Target: ArsR/SmtB family metalloregulator, a transcription factor from the Bacillus cereus group (possibly one domain of it): MSYIIQLIFHSRIQYGVGYMEWKKYERISRELRVFSHPVRISIIRELIRCEECSVTELCNILELSQSTISQHLWRLKSCNIVMSRRSENVRIYWACHAQVKQITAILMRG

Starting binder, an antibody Fv with heavy and light variable domains: VH: EVQLQESGPGLVKPGGSLSLSCAASGFTFSDYRMSWVRQTPERGLEWVAYIKKDGKSAYAPSTVKGRFTVSRDNAKNTLYLQMNSLTSEDTAVYYCAATNVIVGRHFDYWGQGTLVTVSS VL: DIQMTQSPASLSASVGDRVTITCRASENIENVLAWYQQKPGKSPKLLVYNADTLDEGVPSRFSGSGSGTDFSLTISSLQPEDFATYYCQHSWDDPYTFGSGTKLEIK

Proteins of this family typically repress genes until a metal ion makes them let go of DNA. None of the structures or effects described here has been tested at the bench; all are model-based predictions. Residues were numbered sequentially along each chain, not by an antibody scheme.

The site combined helix, strand and loop. On the target, Ile48 and Cys50 lay at the end of one helix, followed by the acidic loop residues Glu51 and Glu52. Lys101 and Gln102 came from another helix, and Met83, Arg85 and Trp94 from strands. In the starting pose the heavy chain covered the acidic loop and both helices: Arg33 and Arg105 formed salt bridges with Glu51 and Glu52, Lys52 and Lys53 reached backbone groups, and Val101 and Ile102 packed at the tip of CDR-H3. The light chain covered the strands with Val32, Trp92 and Asp93.

## Design 1: heavy p.Ile102Pro + light p.Val32Tyr

Heavy Ile102, in CDR-H3, packed on target Ile48, Lys101 and Gln102, and its backbone hydrogen-bonded to Lys101. Light Val32, in CDR-L1, packed on Met83. Against the target, the p.Ile102Pro + p.Val32Tyr variant was predicted to perform far worse than the current lead, here the starting design, which stayed in place. The model could not place the variant reliably, so its contacts cannot be read. Proline's rigid backbone may have disturbed the loop, but the bulkier tyrosine changed too, and the two effects cannot be separated.

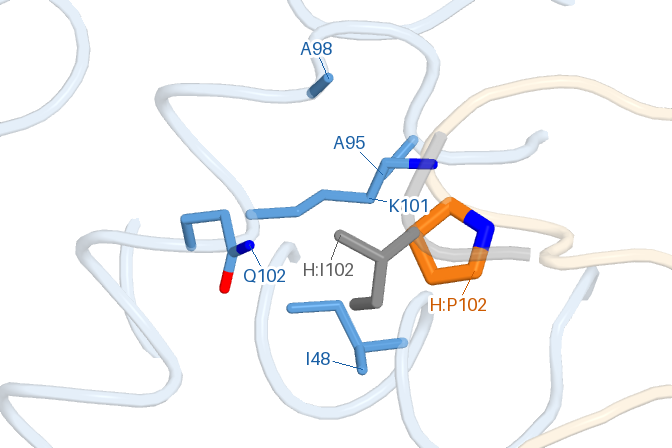
Heavy p.Ile102Pro laid onto the earlier pose, with the old side chain gray, the new one orange and target residues Ile48, Ala95, Ala98, Lys101 and Gln102 blue. In every panel, a dashed line is a polar contact in that particular model; the text follows the consensus of the predictions, so the two can differ.

## Design 2: heavy p.Val101Ala + heavy p.Ile102Leu

Both changes were in CDR-H3. Val101 packed on target Glu51 and hydrogen-bonded to Lys101 through its backbone; Ile102 made the contacts described above. In the model, it seems that the p.Val101Ala + p.Ile102Leu variant bound the target about as strongly as the current lead, and it was not carried forward. Ala101 kept the backbone bond but lost the packing on Glu51. Leu102 still packed on Ile48 and Lys101, and exchanged Gln102 for Ala105. A loss at one position may have offset a gain at the other, though the pair cannot show this.

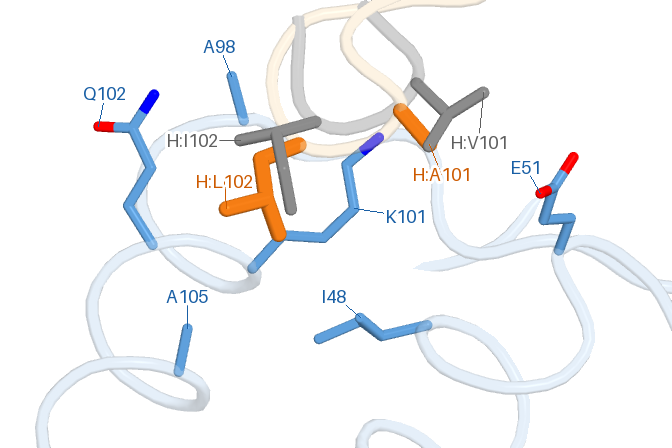
Heavy p.Ile102Leu and p.Val101Ala, with target residues Ile48, Glu51, Ala98, Lys101, Gln102 and Ala105.

## Design 3: light p.Trp92Phe

Light Trp92, in CDR-L3, packed on target Arg85 and Trp94. The p.Trp92Phe variant was predicted to bind the target more avidly than the starting design, and became the current lead. Phe92 packed on the same two residues, while light Glu30 gained a packing contact with Met83. The smaller ring probably kept the aromatic contact while fitting the surface more easily.

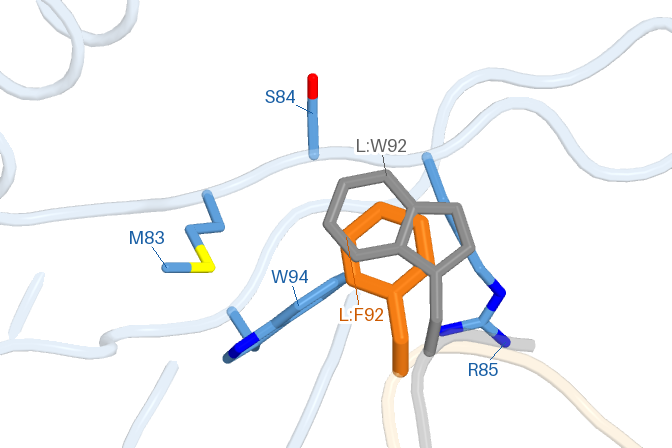
Light p.Trp92Phe, with target residues Met83, Ser84, Arg85 and Trp94.

## Design 4: heavy p.Arg105Ile

Heavy Arg105, in CDR-H3, formed a salt bridge with target Glu52 and packed on Trp94, despite lying close to the like-charged Arg85. Against the target, the p.Arg105Ile variant was predicted to perform far worse than the current lead, which was kept. No dependable pose emerged, so there were no new contacts to compare. Isoleucine carries no charge to pair with Glu52, which is the likeliest reason.

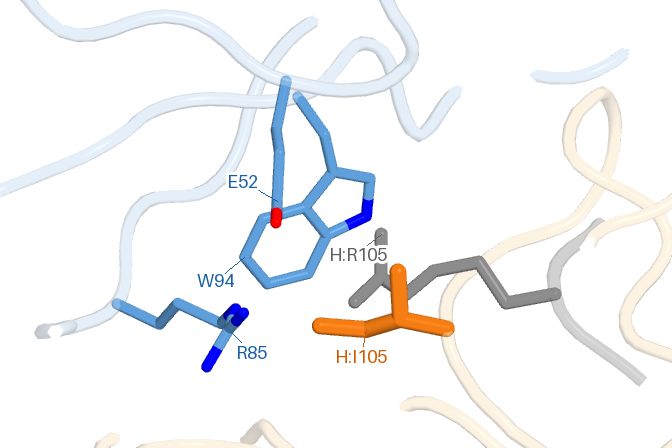
Heavy p.Arg105Ile, with target residues Glu52, Arg85 and Trp94.

## Design 5: heavy p.Arg105Val

The same arginine, with the same contacts, was changed to the smaller valine. It seems, by prediction, that the p.Arg105Val variant bound the target far less strongly than the current lead, which again stayed. Here too the modelled placement was unreliable. Valine shares isoleucine's lack of charge, so the result fits the same inference: this position probably needs its positive charge.

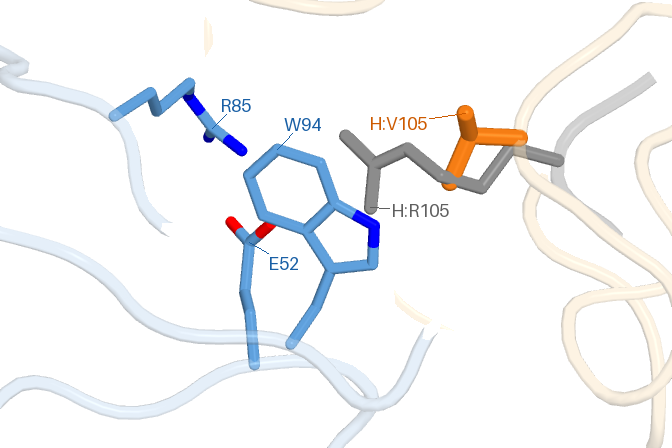
Heavy p.Arg105Val, with target residues Glu52, Arg85 and Trp94.

## Design 6: heavy p.Ile102Leu + light p.Asp94Asn

In the current lead, heavy Ile102 packed on target Lys101 and Gln102 and hydrogen-bonded to Lys101 through its backbone. Light Asp94, in CDR-L3, formed a salt bridge with Arg85 but sat near the like-charged Glu52. The p.Ile102Leu + p.Asp94Asn variant was predicted to bind the target more avidly than the current lead, and replaced it. Leu102 packed on Ile48, Lys101 and Ala105, while Asn94 made only slight contact with Arg85. Asparagine may have helped by easing the repulsion from Glu52, but this pair does not show which change mattered.

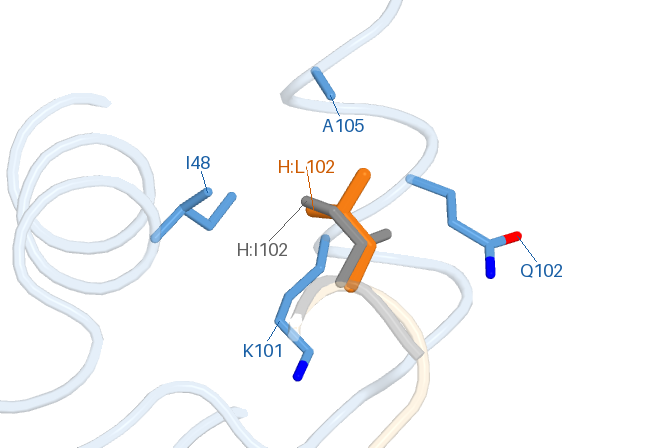
Heavy p.Ile102Leu, with target residues Ile48, Lys101, Gln102 and Ala105.

## Design 7: heavy p.Asp31Glu

Heavy Asp31, in CDR-H1, had no lasting contact with the target. Against the target, the p.Asp31Glu variant was predicted to perform on par with the current lead, which was retained. Glu31 made no lasting contact either. The change kept the negative charge and only lengthened the side chain, so a neutral result is unsurprising.

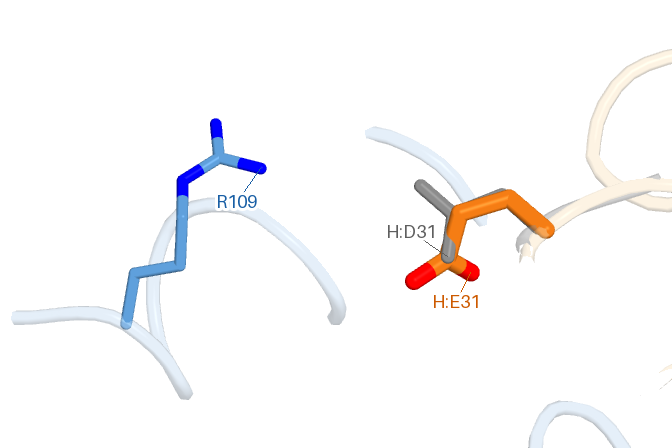
Heavy p.Asp31Glu, with target residue Arg109.

## Design 8: heavy p.Lys53Met

Heavy Lys53, in CDR-H2, packed on target Arg49 and Glu51. Its side chain hydrogen-bonded to the backbone of Ile48, and its own backbone bonded to Glu51. It seems that the p.Lys53Met variant bound the target more strongly than the current lead, as modelled, and it took over as lead. Met53 gave up the bond to Ile48 but kept the packing and the backbone bond. Elsewhere, Leu102 gained a backbone hydrogen bond to Gln102, and light Phe92 packed on Met83. Methionine is long and uncharged, so it may have kept the packing without the cost of burying a charge.

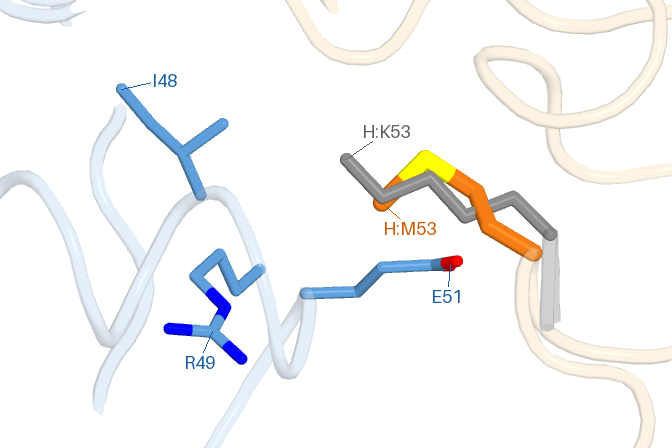
Heavy p.Lys53Met, with target residues Ile48, Arg49 and Glu51.

## Design 9: light p.Phe92Arg

Light Phe92 now packed on target Met83, Arg85 and Trp94. The p.Phe92Arg variant was predicted to bind the target less avidly than the current lead, which stayed. Arg92 still packed on Trp94 and its side chain hydrogen-bonded to the backbone of Ser84, but the packing on Met83 and Arg85 was gone. A positive charge is probably a poor neighbor for Arg85.

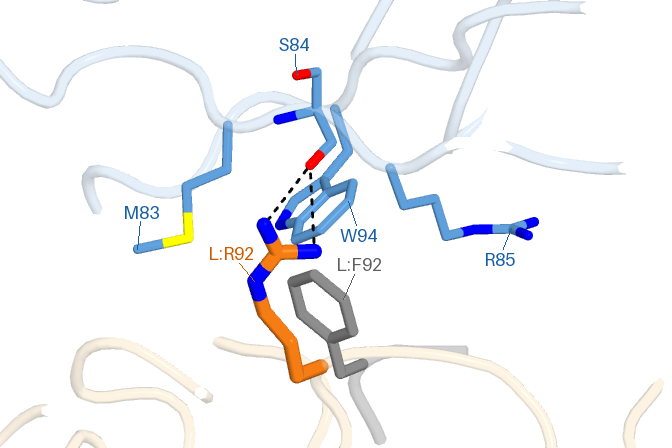
Light p.Phe92Arg, with target residues Met83, Ser84, Arg85 and Trp94.

## Design 10: light p.Phe92Ser

The same phenylalanine, with the same contacts, was changed to serine. Against the target, the p.Phe92Ser variant was predicted to perform far worse than the current lead, which was kept. Ser92 only grazed Arg85 and Trp94, and heavy Lys52 lost its hydrogen bond to the backbone of Glu52. Serine is probably too small and polar to replace the ring's packing.

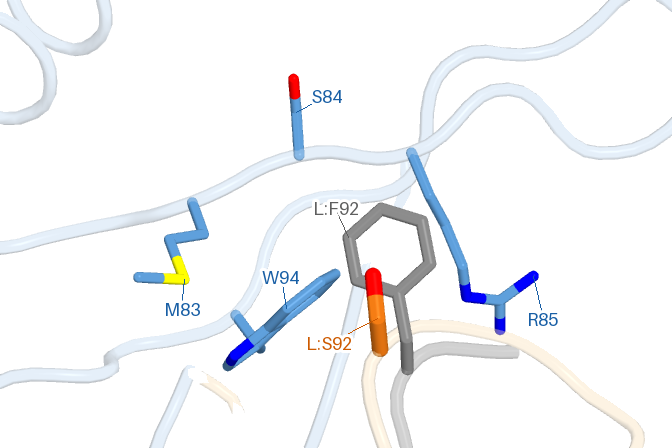
Light p.Phe92Ser, with target residues Met83, Ser84, Arg85 and Trp94.

## Design 11: heavy p.Lys52Asn

Heavy Lys52, in CDR-H2, packed on target Glu51, and its side chain hydrogen-bonded to the backbones of Cys50 and Glu52. It seems, on the model's evidence, that the p.Lys52Asn variant bound the target less strongly than the current lead, which remained. Asn52 kept the bond to Cys50 and the packing on Glu51 but lost the bond to Glu52. Asparagine is shorter and uncharged, which likely suits this acidic loop less well.

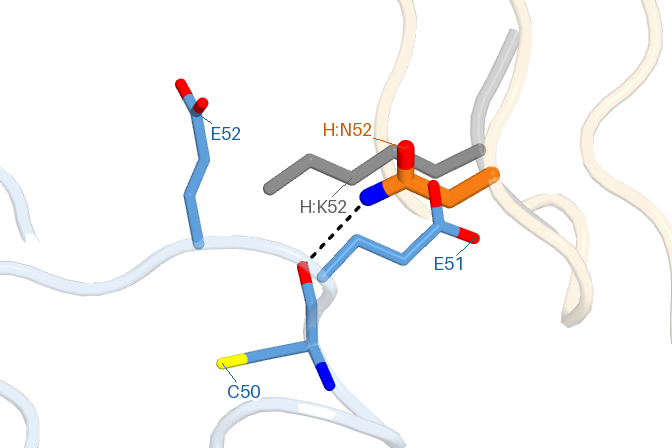
Heavy p.Lys52Asn, with target residues Cys50, Glu51 and Glu52.

## Design 12: heavy p.Leu102Gln

Heavy Leu102 packed on target Ile48, Lys101 and Ala105, with a backbone hydrogen bond to Gln102. The p.Leu102Gln variant was predicted to bind the target less avidly than the current lead, which was not replaced. Gln102 of the heavy chain made only loose contact with Ile48, Ala98, Lys101, Gln102 and Ala105 of the target. A polar side chain is probably a weak match for the nonpolar part of this surface.

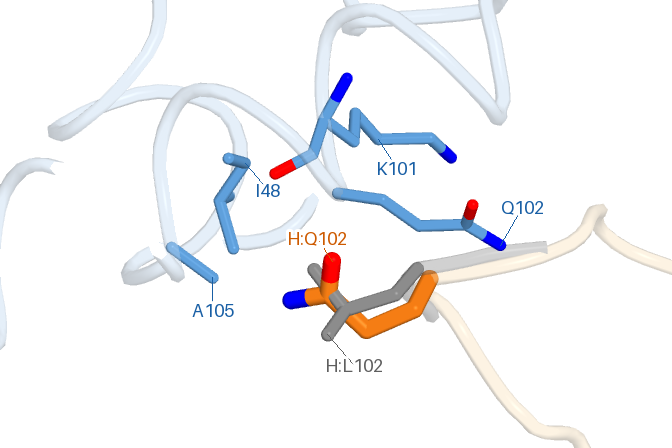
Heavy p.Leu102Gln, with target residues Ile48, Lys101, Gln102 and Ala105.

## Design 13: heavy p.Leu102Val

The same leucine was changed to valine, which is nonpolar but shorter. Against the target, the p.Leu102Val variant was predicted to perform far worse than the current lead, which held its place. Val102 packed on Lys101 and Gln102, but contact with Ile48 and Ala105 was lost, as was the backbone bond. Light Phe92 also lost its packing on Met83. Valine was probably too short to fill the space leucine had occupied.

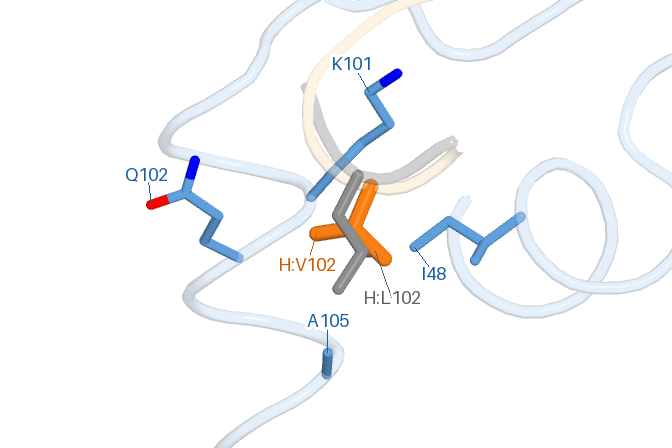
Heavy p.Leu102Val, with target residues Ile48, Lys101, Gln102 and Ala105.

## Design 14: heavy p.Tyr50Leu + light p.Asn50Arg

Heavy Tyr50, in CDR-H2, lightly touched target Glu52, and light Asn50, in CDR-L2, lightly touched Cys96. It seems that the p.Tyr50Leu + p.Asn50Arg variant bound the target far less strongly than the current lead, again by prediction, and the lead stayed. Leu50 had no lasting contact, and Arg50 only brushed Cys96 and Ala98. Heavy Lys52 lost its bond to the Glu52 backbone, and Met53 lost both its packing on Glu51 and its backbone bond there. The damage appeared mostly at neighboring residues, and the contacts do not show which change caused it.

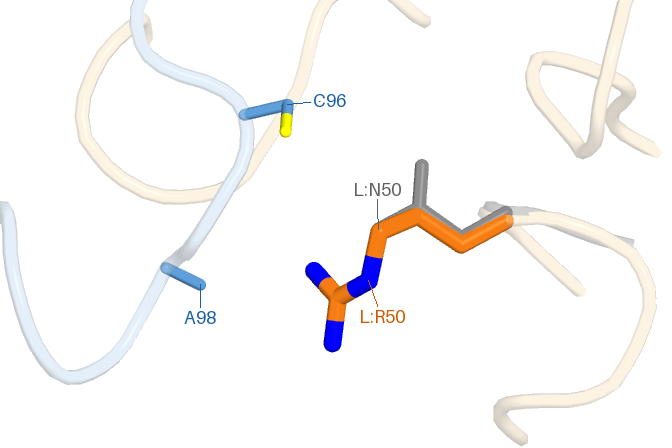
Light p.Asn50Arg, with target residues Cys96 and Ala98.

## Design 15: heavy p.Leu102Ile

Heavy Leu102, with the contacts given earlier, was changed to isoleucine, the residue found there in the starting design. The p.Leu102Ile variant was predicted to bind the target less avidly than the current lead, which was kept. Ile102 packed on Ile48, Lys101 and Gln102, but lost Ala105 and the backbone bond to Gln102. Since the two side chains are equally nonpolar in kind, shape is the likelier cause. This single change supports leucine at 102 in the context of the lead.

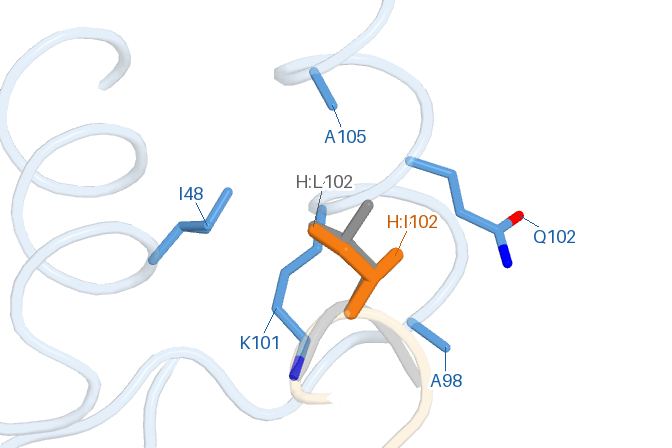
Heavy p.Leu102Ile, with target residues Ile48, Ala98, Lys101, Gln102 and Ala105.

## Design 16: heavy p.Tyr50Glu + light p.Asp93Leu

Heavy Tyr50 lightly touched target Glu52; light Asp93, in CDR-L3, packed on Arg85 and formed a salt bridge with it. Against the target, the p.Tyr50Glu + p.Asp93Leu variant was predicted to perform worse than the current lead, which stayed. Glu50 had no lasting contact, and Leu93 packed on Arg85 without the salt bridge. Heavy Lys52 gained a salt bridge with Glu51 but lost its bonds to the Cys50 and Glu52 backbones. Met53 lost its backbone bond to Glu51, while light Phe92 gained one to Arg85. Losing the negative charge opposite Arg85 may have contributed, but the changes were not tested apart.

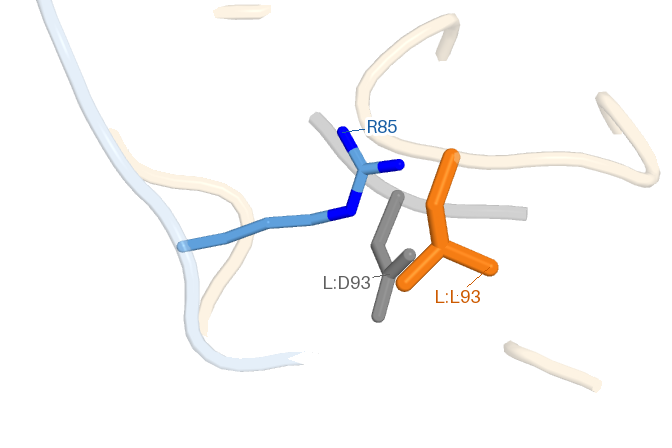
Light p.Asp93Leu, with target residue Arg85.

## Design 17: heavy p.Arg33Ile + heavy p.Arg105Gly

Heavy Arg33, in CDR-H1, packed on target Glu51 and formed a salt bridge with it. Arg105 did the same kind of work at Glu52, and also packed on Trp94. It seems that the p.Arg33Ile + p.Arg105Gly variant bound the target far less strongly than the current lead, in the model's estimate, and it was set aside. It had no trustworthy pose. Removing two positive charges facing an acidic loop is the likely reason, though the share due to Arg33 is unknown.

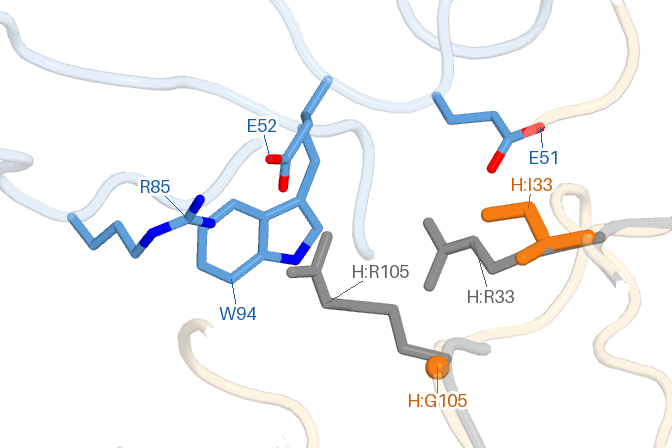
Heavy p.Arg105Gly and p.Arg33Ile laid onto the earlier pose, with target residues Glu51, Glu52, Arg85 and Trp94.

## The final design

The best design overall was the lead set by heavy p.Lys53Met. It also carried light p.Trp92Phe, heavy p.Ile102Leu and light p.Asp94Asn, and was predicted to bind far better than the starting design.

Final design: VH: EVQLQESGPGLVKPGGSLSLSCAASGFTFSDYRMSWVRQTPERGLEWVAYIKMDGKSAYAPSTVKGRFTVSRDNAKNTLYLQMNSLTSEDTAVYYCAATNVLVGRHFDYWGQGTLVTVSS VL: DIQMTQSPASLSASVGDRVTITCRASENIENVLAWYQQKPGKSPKLLVYNADTLDEGVPSRFSGSGSGTDFSLTISSLQPEDFATYYCQHSFDNPYTFGSGTKLEIK

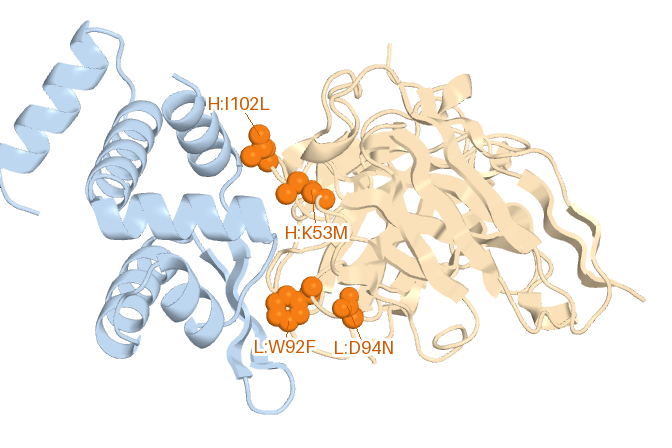
The whole final complex, with the target pale blue, the binder pale orange and the side chains that differ from the start shown as orange spheres.

## What this target wants from a binder

The predictions favored positive charge opposite the acidic loop. Heavy Arg105 had the clearest support, since both single replacements by uncharged residues were far worse. Lys52 also appeared to earn its place. Arg33 made a fitting salt bridge with Glu51, but was only changed alongside Arg105. More charge was not always better: at heavy 53, methionine was favored over lysine.

At heavy 102, beside Ile48, Lys101 and Ala105, the predictions favored leucine. In the final context isoleucine and glutamine were worse, and valine far worse. Proline also fared badly, but only together with another change.

On the light chain, position 92 called for an aromatic side chain against Met83, Arg85 and Trp94, with phenylalanine favored over tryptophan. Arginine and especially serine are best avoided there. Asp93 paired sensibly with Arg85, yet its value was never isolated, nor was the benefit of asparagine at 94. Changes at heavy 50 came only in losing pairs, so keeping tyrosine is the cautious choice, not a proven need.